Substitutions in an antibody Fv directed at transcription factor Pcc1

The target was transcription factor Pcc1 from Agaricomycotina: MSGWHSVTIKVPFASSKHALIAKQVIDVDRELQPQAVKRELSVDGNNLIASFDTLTVRLARLTVNAFLENVDLVVRTIEGFGEDAEKPPVRSQS

The starting Fv, numbered sequentially along each chain, was: VH: QVQLVQSGAEVKKPGASVKVSCKAFGYTITDSNIHWVRQAPGQGLEWVGWILPDIGLTRYAQKFQGRVTMTRDTSISTAYMELSRLRSDDTAVYYCARSDLLSPEGADSWGQGTMVTVSS VL: DIQMTQSPSSVSASVGDRVTIACQASQYVSDELNWYQQRPGKAPQLLIYKASNLESGVPSRFSGSGSGTDFTLTINSLQPEDFATYYCQQDYKGRVTFGGGTKLEIK

In silico complex, binder last:
């Protein structure tokens, strides 16, 4: 994309399975500004790779930070189900 | 050999709910996505949604959002699809299909299909 | 949602013919495009995944090509068992849609 800012983030996981689960979880989120943010997720070995093209540097920082927060949430979700993947996540009331 | 075995045919009245089961054999169900796809008589294939049994994550086609619930019980290697507020145009064969999580290369195994008939 | 348009909706052909089926996505889907064969009264079967890769056990007379929005399935030297309905299916970013299908009939 000409004139856009590009950022690539590589996030290691304990296994390729975990990286693939994370990709599916984070892919569920709809891009709210598709005219200004393009995000592509892929898995290479144990790594989740996120490529961002954004119209501004500020959008790059915002979307990368949101992505990293989602990665943290996914890691905690996977660890909560690691030994017993028998039930959907139980949400506490907040 | 991977095999998916579905529950038997159902006849329902409009407004009721139906729950179809899909039991997986020959692999670990948590190593897959399970898709649900329907086909009305004489019509094409229509995706309903998928579940990721490992963590219970679901994604539904927008058309079914609010009417479909996909669940699983990994202890018996079984996925479920429940469709509520049935109407006559929900009459279809409902298939479950496996996509391998570790090699996500399309739906490589399909159940035999479950006929759901909705009639007044 | 991403709309998948297949053409033609039906085709008549003879054993030995070469047939090409087109599939067009309304939006970019990378190479996340699969092809399925469905014989009457049977569940669909995967033929091609990721646009161009043959599923195990699929004869080499089947081939797939394309990327982005435009995809084709080609069947060289049709056999009697190839008369079926064919569906394309995209799964880009976990949202799945099927094409309307192409019925391949014996001439």
């Amino acid at each position: 994309m000409s004139g856009w800012h590009s950022v690539t983030i590589k996030v290691p996981f304990a296994s390729s399975k975990h990286a693939l689960i994370a990709k599916q979880v984070i892919d569920v989120d709809r891009e709210l500004q598709p005219q200004a943010v393009k995000r592509e997720l892929s898995v290479d070995g144990n790594n989740l790779i996120a490529s961002f093209d954004t119209l501004t540097v500020r959008l790059a920082r915002l979307t990368v930070n949101a992505f990293l927060e989602n990665v943290d949430l996914v890691v905690r979700t996977i660890e909560g189900f690691g030994e017993d993947a028998e039930k959907p996540p139980v949400r506490s009331q907040s | 050999q991977v095999q998916l075995v579905q529950s038997g045919a159902e006849v329902k009245k409009p407004g009721a709910s139906v729950k179809v089961s899909c039991k997986a054999f020959g692999y670990t169900i948590t190593d897959s996505n399970i898709h649900w796809v329907r086909q009305a008589p004489g019509q094409g294939l229509e995706w309903v949604g998928w579940i990721l049994p490992d963590i219970g994550l679901t994604r539904y086609a927008q058309k079914f959002q609010g009417r479909v619930t996909m669940t699983r019980d990994t202890s018996i290697s079984t996925a479920y699809m429940e469709l509520s507020r049935l109407r006559s145009d929900d009459t279809a064969v409902y298939y479950c299909a496996r996509s391998d999580l570790l090699s996500p290369e399309g739906a490589d195994s399909w159940g035999q299909g479950t006929m759901v008939t909705v009639s007044s | 949602d991403i709309q998948m348009t297949q053409s033609p909706s039906s085709v008549s052909a003879s054993v030995g013919d070469r047939v090409t089926i087109a599939c067009q996505a309304s939006q970019y889907v990378s190479d996340e495009l699969n092809w399925y064969q469905q014989r009457p009264g049977k569940a669909p079967q995967l033929l091609i995944y990721k646009a161009s890769n043959l599923e195990s056990g699929v004869p080499s007379r089947f081939s797939g090509s394309g990327s982005g929005t435009d995809f084709t399935l080609t069947i060289n030297s049709l056999q009697p068992e190839d008369f079926a309905t064919y569906y394309c299916q995209q799964d880009y970013k976990g949202r799945v849609t099927f094409g309307g299908g192409t019925k391949l009939e014996i001439k």

Every structure and binding outcome described here was predicted by computation rather than measured.

The first mutant combined heavy Asp54Tyr, Arg59Phe and Leu101Ile. Asp54 had formed a salt bridge with target Lys17 and lain against Ile21, Arg59 had touched target Val28, and Leu101 had covered target Lys17, Leu20 and Ile21. The mutant ranked higher than the starting design and became the baseline. Tyr54 spread across target Lys17, His18, Ile21, Gly82 and Glu86, hydrogen bonding to His18 and Glu86. Phe59 stayed on target Val28, and Ile101 on Lys17 and Ile21. Broader aromatic packing may have outweighed the lost salt bridge, although no substitution was tested alone.

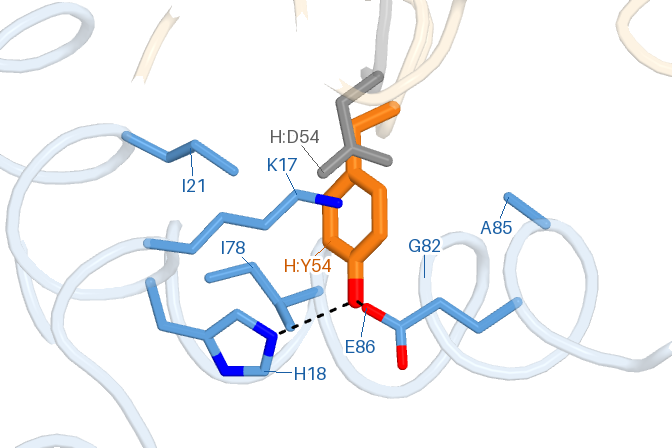
Heavy Asp54Tyr, with the old side chain in gray, the new one in orange, and target residues including Lys17, His18, Ile21 and Glu86 in blue. Here and below, any dashes link polar atoms that lie close in one sampled model; the description keeps to bonds found in a majority of the models.

Heavy Thr30Arg, Tyr54Asn and Leu57Trp came next. Thr30 had made a backbone hydrogen bond with target Lys17, Tyr54 had covered the patch around target His18, and Leu57 had touched target Val25. This mutant was far inferior by the score. It could not be placed reliably on the target, so its contacts were unknown, but losing the ring at 54 or crowding position 57 could have contributed.

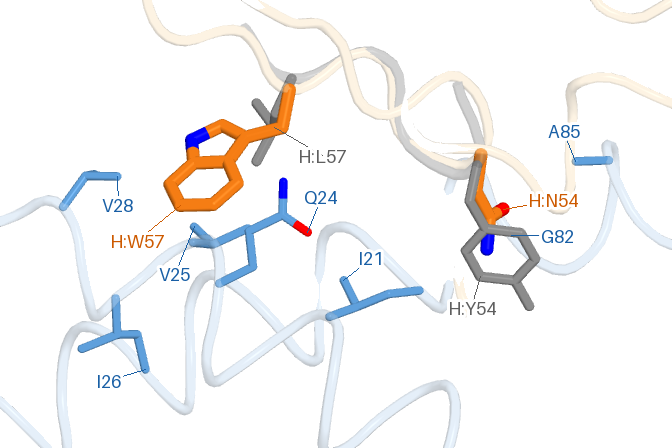
Heavy Tyr54Asn and Leu57Trp, overlaid on the earlier pose near target Ile21, Val25 and Val28.

The third mutant carried heavy Asp31Asn, Leu52Asp and Phe59Tyr. On the target, Asp31 had paired with Lys17, Leu52 had rested against Ile21 and Gln24, and Phe59 against Val28. A much weaker binder was predicted, with no dependable binding geometry. Removing a salt bridge while putting a carboxylate beside a hydrophobic side chain was a plausible cause.

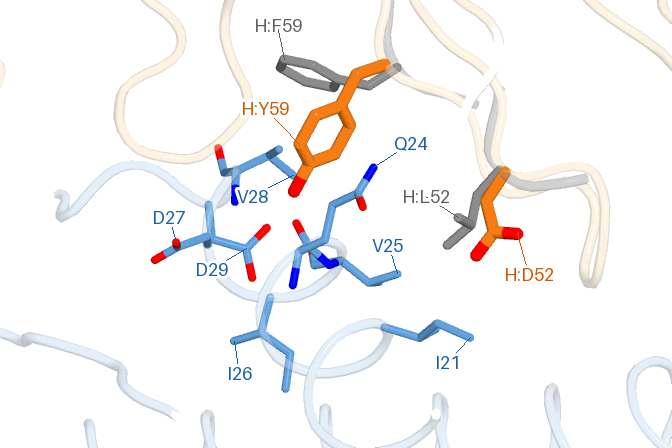
Heavy Leu52Asp and Phe59Tyr, overlaid on the earlier pose near target Ile21, Gln24 and Val28.

Heavy Asn33Leu and Phe59His were then joined with light Gly94Asp. Asn33 had hydrogen bonded to target Gln24, while Phe59 had pressed on target Val28 and Gly94 had grazed it. The mutant ranked lower. Leu33 touched Gln24 without a hydrogen bond, His59 remained on Val28, and Asp94 gained a salt bridge to target Arg30. The new charge pair apparently did not offset the lost bond or the more polar ring against valine.

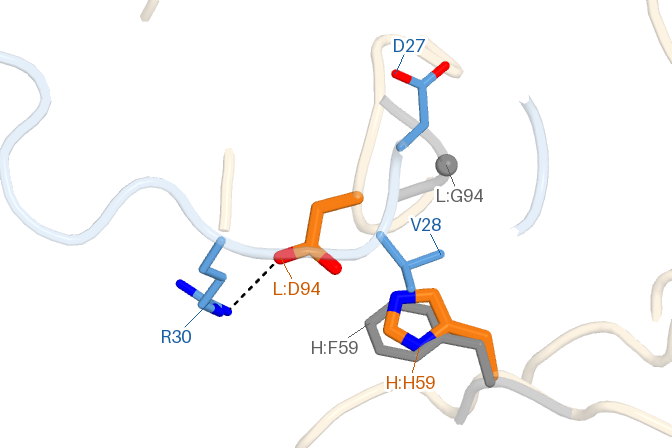
Light Gly94Asp and heavy Phe59His near target Asp27, Val28 and Arg30, with the old binder overlaid on the new pose.

The fifth mutant introduced heavy Asn33Gln, Leu52Ile and Leu57Phe. On the target, Asn33 had bonded to Gln24, Leu52 had touched Ile21 and Gln24, and Leu57 had touched Val25. It was superior by the score and became the baseline. Gln33 only brushed Gln24, Ile52 settled on Ile21, and Phe57 spanned both Val25 and Val28. Heavy Ile55 also reached target Ile21. Fuller coverage of this hydrophobic helix face was the likely benefit.

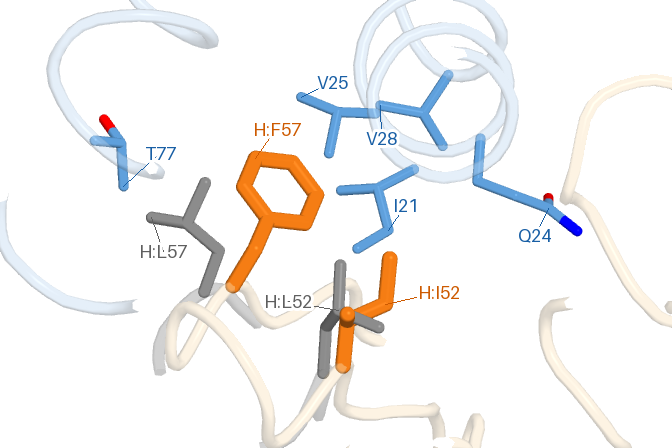
Heavy Leu52Ile and Leu57Phe beside target Ile21, Gln24, Val25 and Val28.

Heavy Phe57Tyr and Leu102Tyr were tested with light Lys93Tyr. Phe57 had covered the two target valines and Leu102 had touched target Lys17, while Lys93 had contacted target Asp27, bonded to the Arg39 backbone and paired with Glu40. The result was expected to be a weaker binder. Tyr57 kept only Val25, Tyr102 stayed on Lys17, and Tyr93 kept the lysine's contacts except the salt bridge. Light Tyr92 also lost its hydrogen bond to target Glu40, so a looser hold on Glu40 and Val28 may explain the decline.

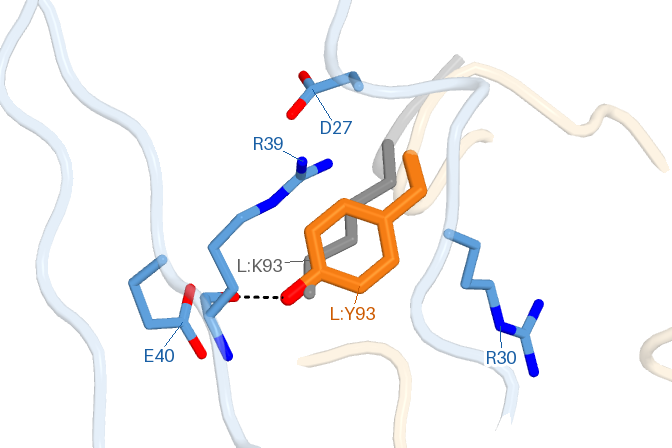
Light Lys93Tyr beside target Asp27, Arg30, Arg39 and Glu40.

In the seventh mutant, heavy Asp31Lys, Phe57Val and Phe59Pro replaced the charge partner of target Lys17 and the two rings over target Val25 and Val28. It ranked far lower, and its position on the target was uncertain. Lys31 may have repelled Lys17, while valine and proline offered less surface for packing.

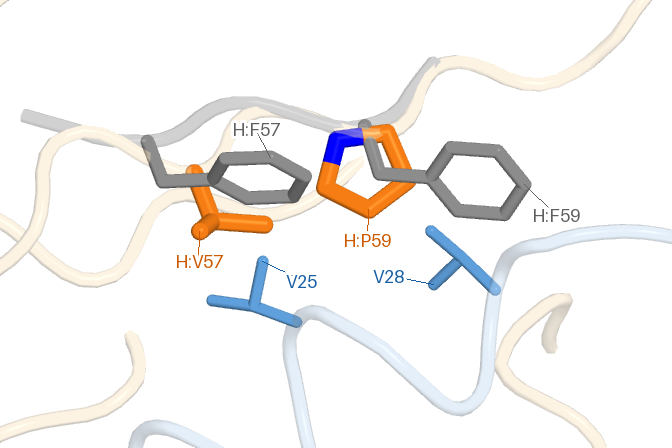
Heavy Phe57Val and Phe59Pro, overlaid on the earlier pose near target Val25 and Val28.

Heavy Tyr54Arg and Leu102Ile were combined with light Arg95Lys. On the target, Tyr54 had contacted Lys17, His18, Ile21 and Gly82, Leu102 had touched Lys17, and Arg95 had bonded to the Val28 backbone while lying against Arg30 despite their like charges. By the score, this mutant was far inferior, and no trustworthy complex emerged. A positive charge at heavy 54, close to target Lys17, was one possible cause.

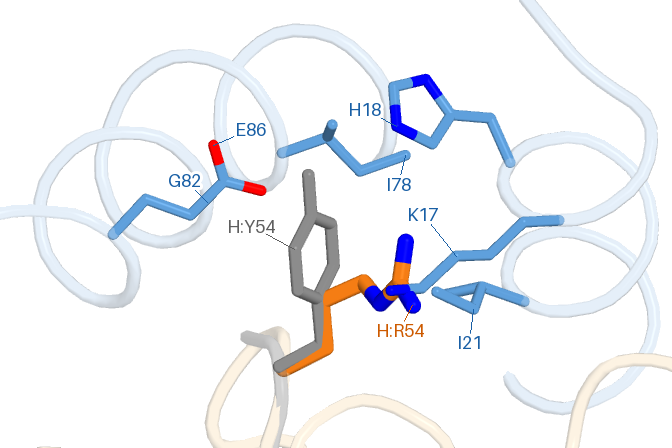
Heavy Tyr54Arg, overlaid on the earlier pose near target Lys17, His18 and Ile21.

The ninth mutant carried heavy Asp31Tyr, Ile55Phe and Leu102Asp. Asp31 and Leu102 had both engaged target Lys17, and Ile55 had sat against target Ile21, Thr77 and Ile78. It was expected to be a much weaker binder. Tyr31 touched target Lys17 and Ile21, Phe55 reached target Ile21, Val25, Thr77, Phe81 and Pro89, and Asp102 took over the salt bridge. However, the Fv shifted, and heavy Thr30 lost its bond to Lys17 while heavy Tyr54 slid off target Lys17 and Gly82. The added bulk may have displaced a better arrangement.

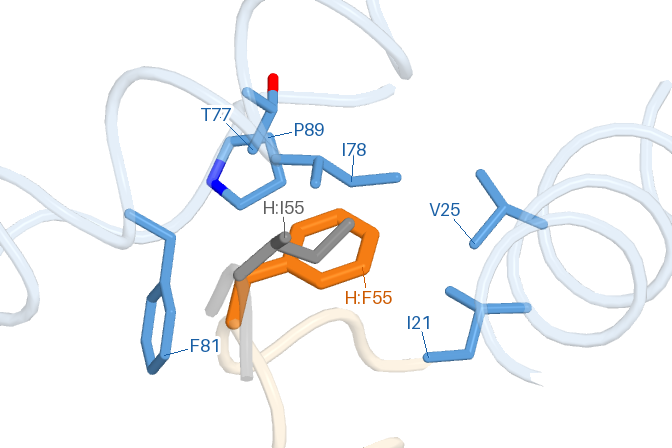
Heavy Ile55Phe among target Ile21, Val25, Thr77, Ile78 and Phe81.

Heavy Gln33Asn, Phe57His and Ile101Leu followed. On the target, Gln33 had skimmed Gln24, Phe57 had covered Val25 and Val28, and Ile101 had touched Ile21. The mutant ranked lower than the baseline. Asn33 regained its hydrogen bond to Gln24 and Leu101 added target Lys17, but His57 reached only Val25, and heavy Trp50 also lost Val28. Thinner coverage of that valine probably outweighed the gains.

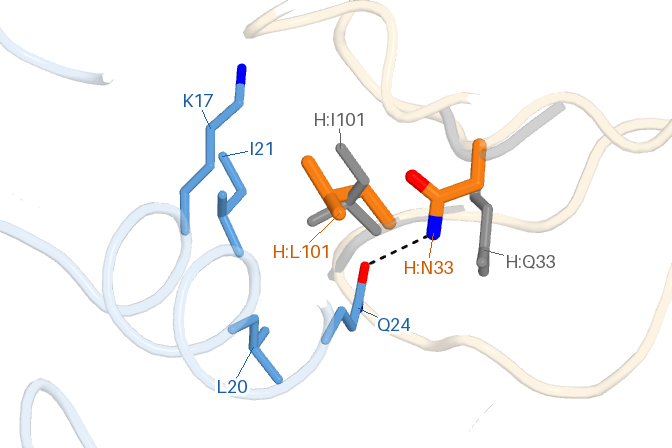
Heavy Ile101Leu and Gln33Asn beside target Lys17, Leu20, Ile21 and Gln24.

The eleventh mutant paired heavy Trp50Asn with light Lys93Glu and Arg95Glu. Trp50 had rested on target Val28, Lys93 had engaged target Asp27, Arg39 and Glu40, and Arg95 target Val28 and Arg30. It proved far inferior by the score and had no well-defined placement. Although Glu95 might have complemented Arg30, acidic groups near Asp27 and Glu40 and the loss of the tryptophan ring were both likely liabilities.

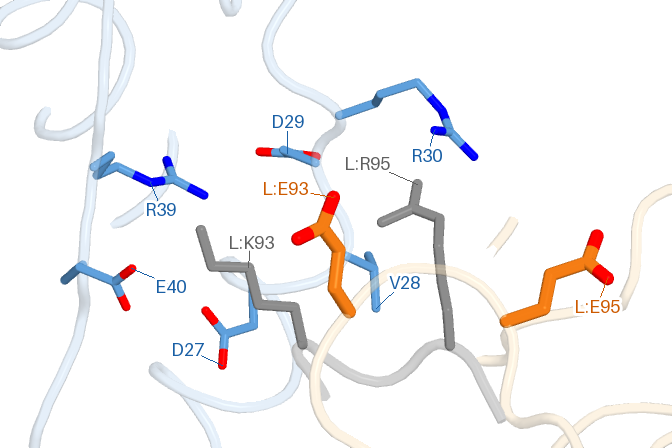
Light Lys93Glu and Arg95Glu, overlaid on the earlier pose near target Asp27, Arg30 and Glu40.

Heavy Tyr54Asp, Phe57Leu and Ile101Leu restored three starting residues. Tyr54 had covered the patch around target His18, Phe57 both target valines, and Ile101 target Ile21. This combination ranked far lower. Asp54 again formed a salt bridge with target Lys17 but lacked the tyrosine's other contacts, Leu57 held only Val25, and Leu101 stayed on Ile21. This suggested that the two rings together were worth more than the charge pair.

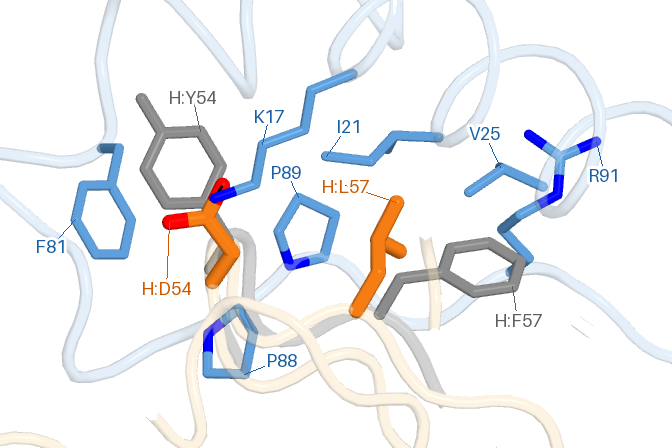
Heavy Tyr54Asp and Phe57Leu beside target Lys17, Ile21, Val25 and Phe81.

The thirteenth mutant contained heavy Gln33Asp and Tyr54Arg with light Arg95Trp. On the target, Gln33 had lightly touched Gln24, Tyr54 had bonded to His18 and packed around it, and Arg95 had met Val28 and Arg30. It was expected to be a far weaker binder, and its contacts could not be assigned. Arginine near target Lys17 was again a suspect, though not an isolated one.

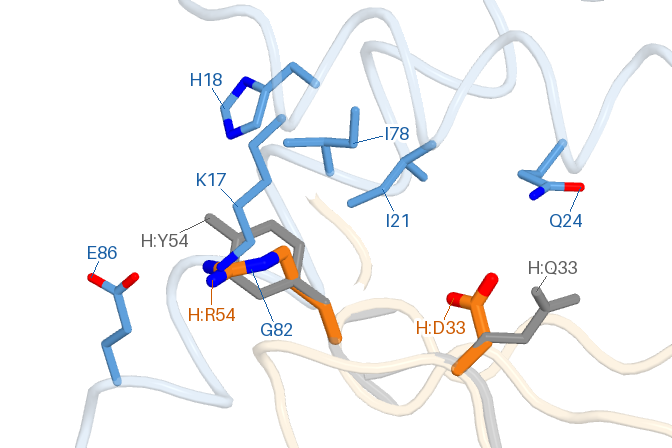
Heavy Tyr54Arg and Gln33Asp, overlaid on the earlier pose near target Lys17, His18 and Gln24.

Heavy Ile52Leu, Phe57Leu and Pro104Ala were examined next. Ile52 had lain against target Ile21 and Phe57 against both target valines, while Pro104 had just reached target Gln24. The mutant was inferior by the score. Leu52 met Gln24 instead of Ile21, Leu57 missed Val28, and Ala104 made no lasting contact, although heavy Ile101 gained target Leu20. Side-chain shape, beyond hydrophobicity alone, seemed to matter along this helix.

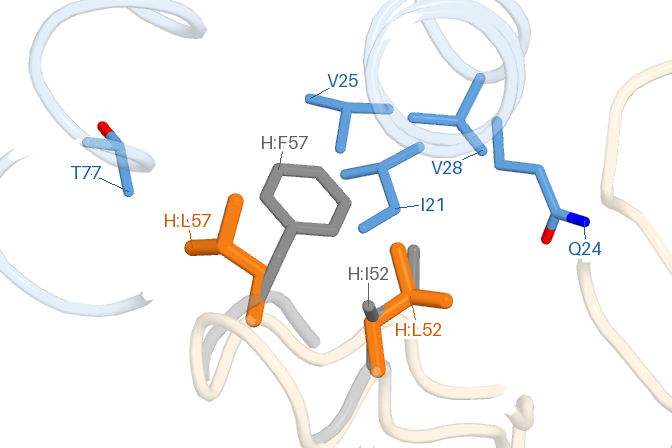
Heavy Ile52Leu and Phe57Leu beside target Ile21, Gln24, Val25 and Val28.

In the fifteenth mutant, heavy Asp31Ala and Tyr54Lys accompanied light Tyr92Pro. Asp31 had paired with target Lys17, Tyr54 had packed beside it and bonded to target His18, and Tyr92 had bonded to target Glu40. The mutant ranked far lower, with its binding mode unresolved. Removing three polar anchors and bringing a lysine toward Lys17 offered a reasonable explanation.

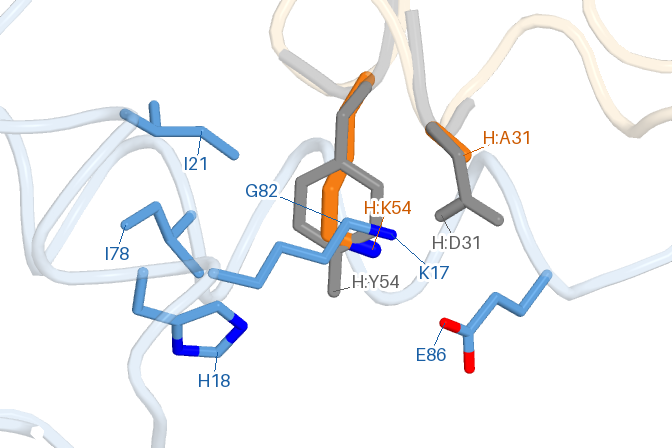
Heavy Tyr54Lys and Asp31Ala, overlaid on the earlier pose near target Lys17, His18 and Ile21.

Heavy Asp31Glu and Phe57Val were tried with light Arg95Trp. On the target, Asp31 had paired with Lys17, Phe57 had spanned Val25 and Val28, and Arg95 had contacted the Val28 backbone and Arg30. A weaker binder was expected. Glu31 scarcely reached Lys17, and Val57 touched only Val25. Trp95 preserved the arginine's contacts without its charge, and light Asp1 gained a salt bridge to target Arg30, but the heavy-chain losses appeared to dominate.

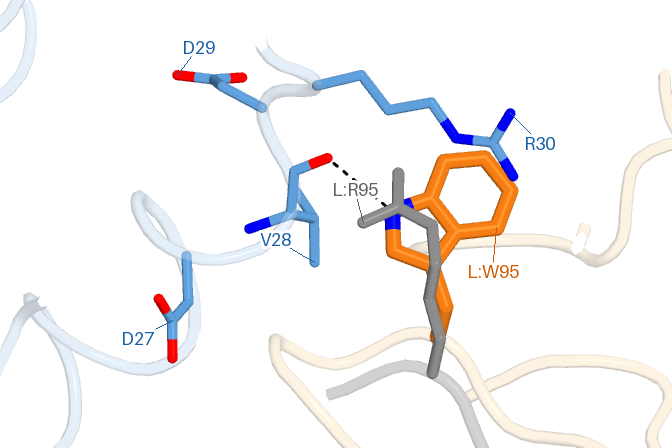
Light Arg95Trp beside target Asp27, Val28, Asp29 and Arg30.

The seventeenth mutant combined heavy Ile101Tyr and Ala107Leu with light Glu55His. Ile101 had touched target Ile21, whereas the other two had no persistent target contact. It ranked higher and became the baseline. Tyr101 extended over target Lys17, Leu20, Ile21 and Gln24 and hydrogen bonded to Gln24. Heavy Pro104 gained target Leu20, and heavy Leu102 left Lys17. Leu107 and His55 stayed out of contact, so the wider packing was a plausible reason, though indirect effects of those two could not be excluded.

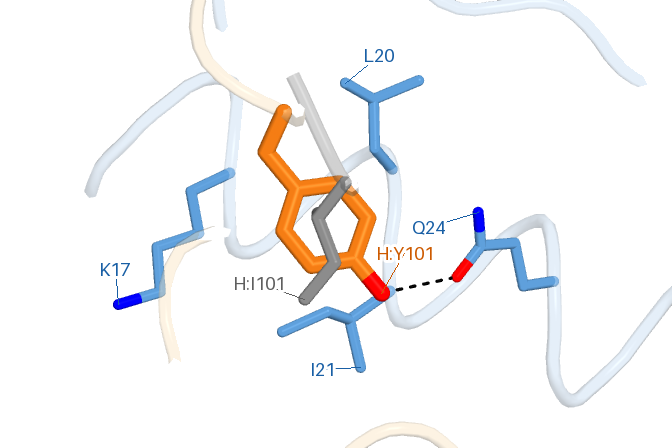
Heavy Ile101Tyr beside target Lys17, Leu20, Ile21 and Gln24.

Heavy Ile52Asn and Tyr101Ser were then joined with light Lys93Asn. Ile52 had touched target Ile21, Tyr101 had lain along the same helix, and Lys93 had engaged target Asp27 and the Arg39 backbone. This mutant was far inferior by the score. The Fv moved, all three new residues made only glancing contacts, and heavy Trp50 lost target Val28. The small polar side chains probably could not replace the packing they removed.

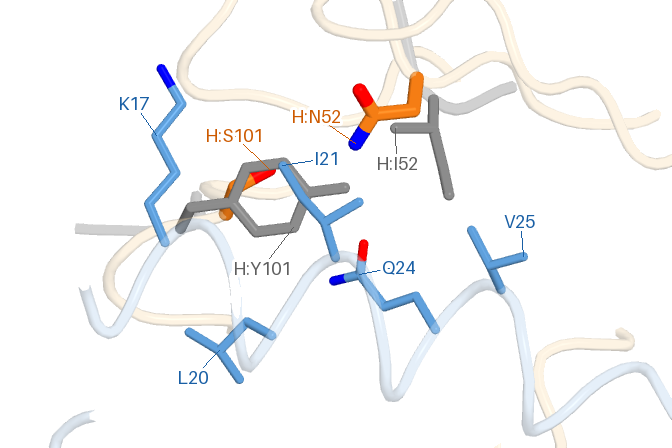
Heavy Tyr101Ser and Ile52Asn beside target Lys17, Leu20, Ile21 and Gln24.

The seventeenth mutant was therefore the best overall, ranking far higher than the starting design with a confidently predicted interface. It carried heavy Asn33Gln, Leu52Ile, Asp54Tyr, Leu57Phe, Arg59Phe, Leu101Tyr and Ala107Leu, together with light Glu55His.

Its sequence was: VH: QVQLVQSGAEVKKPGASVKVSCKAFGYTITDSQIHWVRQAPGQGLEWVGWIIPYIGFTFYAQKFQGRVTMTRDTSISTAYMELSRLRSDDTAVYYCARSDYLSPEGLDSWGQGTMVTVSS VL: DIQMTQSPSSVSASVGDRVTIACQASQYVSDELNWYQQRPGKAPQLLIYKASNLHSGVPSRFSGSGSGTDFTLTINSLQPEDFATYYCQQDYKGRVTFGGGTKLEIK

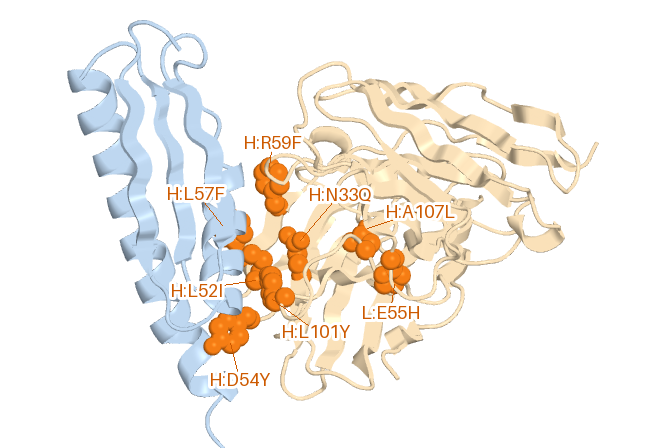
The final complex, with the target in pale blue, the Fv in pale orange and side chains that differ from the start as orange spheres.

Because substitutions always came in groups, preferences at single positions remained inferences. The predictions favored aromatic and hydrophobic coverage of the target helix from Lys17 to Val28. In the heavy chain, this meant tyrosines at 54 and 101 that both packed and hydrogen bonded, isoleucine at 52 against target Ile21, and Trp50, Phe57 and Phe59 around target Val28, with Phe57 also covering Val25. Heavy Ile55 met target Thr77, Ile78 and Phe81. Polar anchors surrounded this core: heavy Thr30 and Asp31 held target Lys17, heavy Gln33 bonded to target Gln24, and light Tyr92, Lys93 and Arg95 bonded to target Glu40 and the backbones of Arg39 and Val28, respectively.

The predictions disfavored combinations that put positive charge at heavy 31 or 54, acidic residues at light 93 and 95, small polar residues at heavy 50, 52 or 101, or extra bulk at heavy 31 and 55. Every mutant that replaced heavy Asp31, Tyr54 or Phe57 ranked lower, and a new salt bridge did not rescue those that gave up packing on the helix.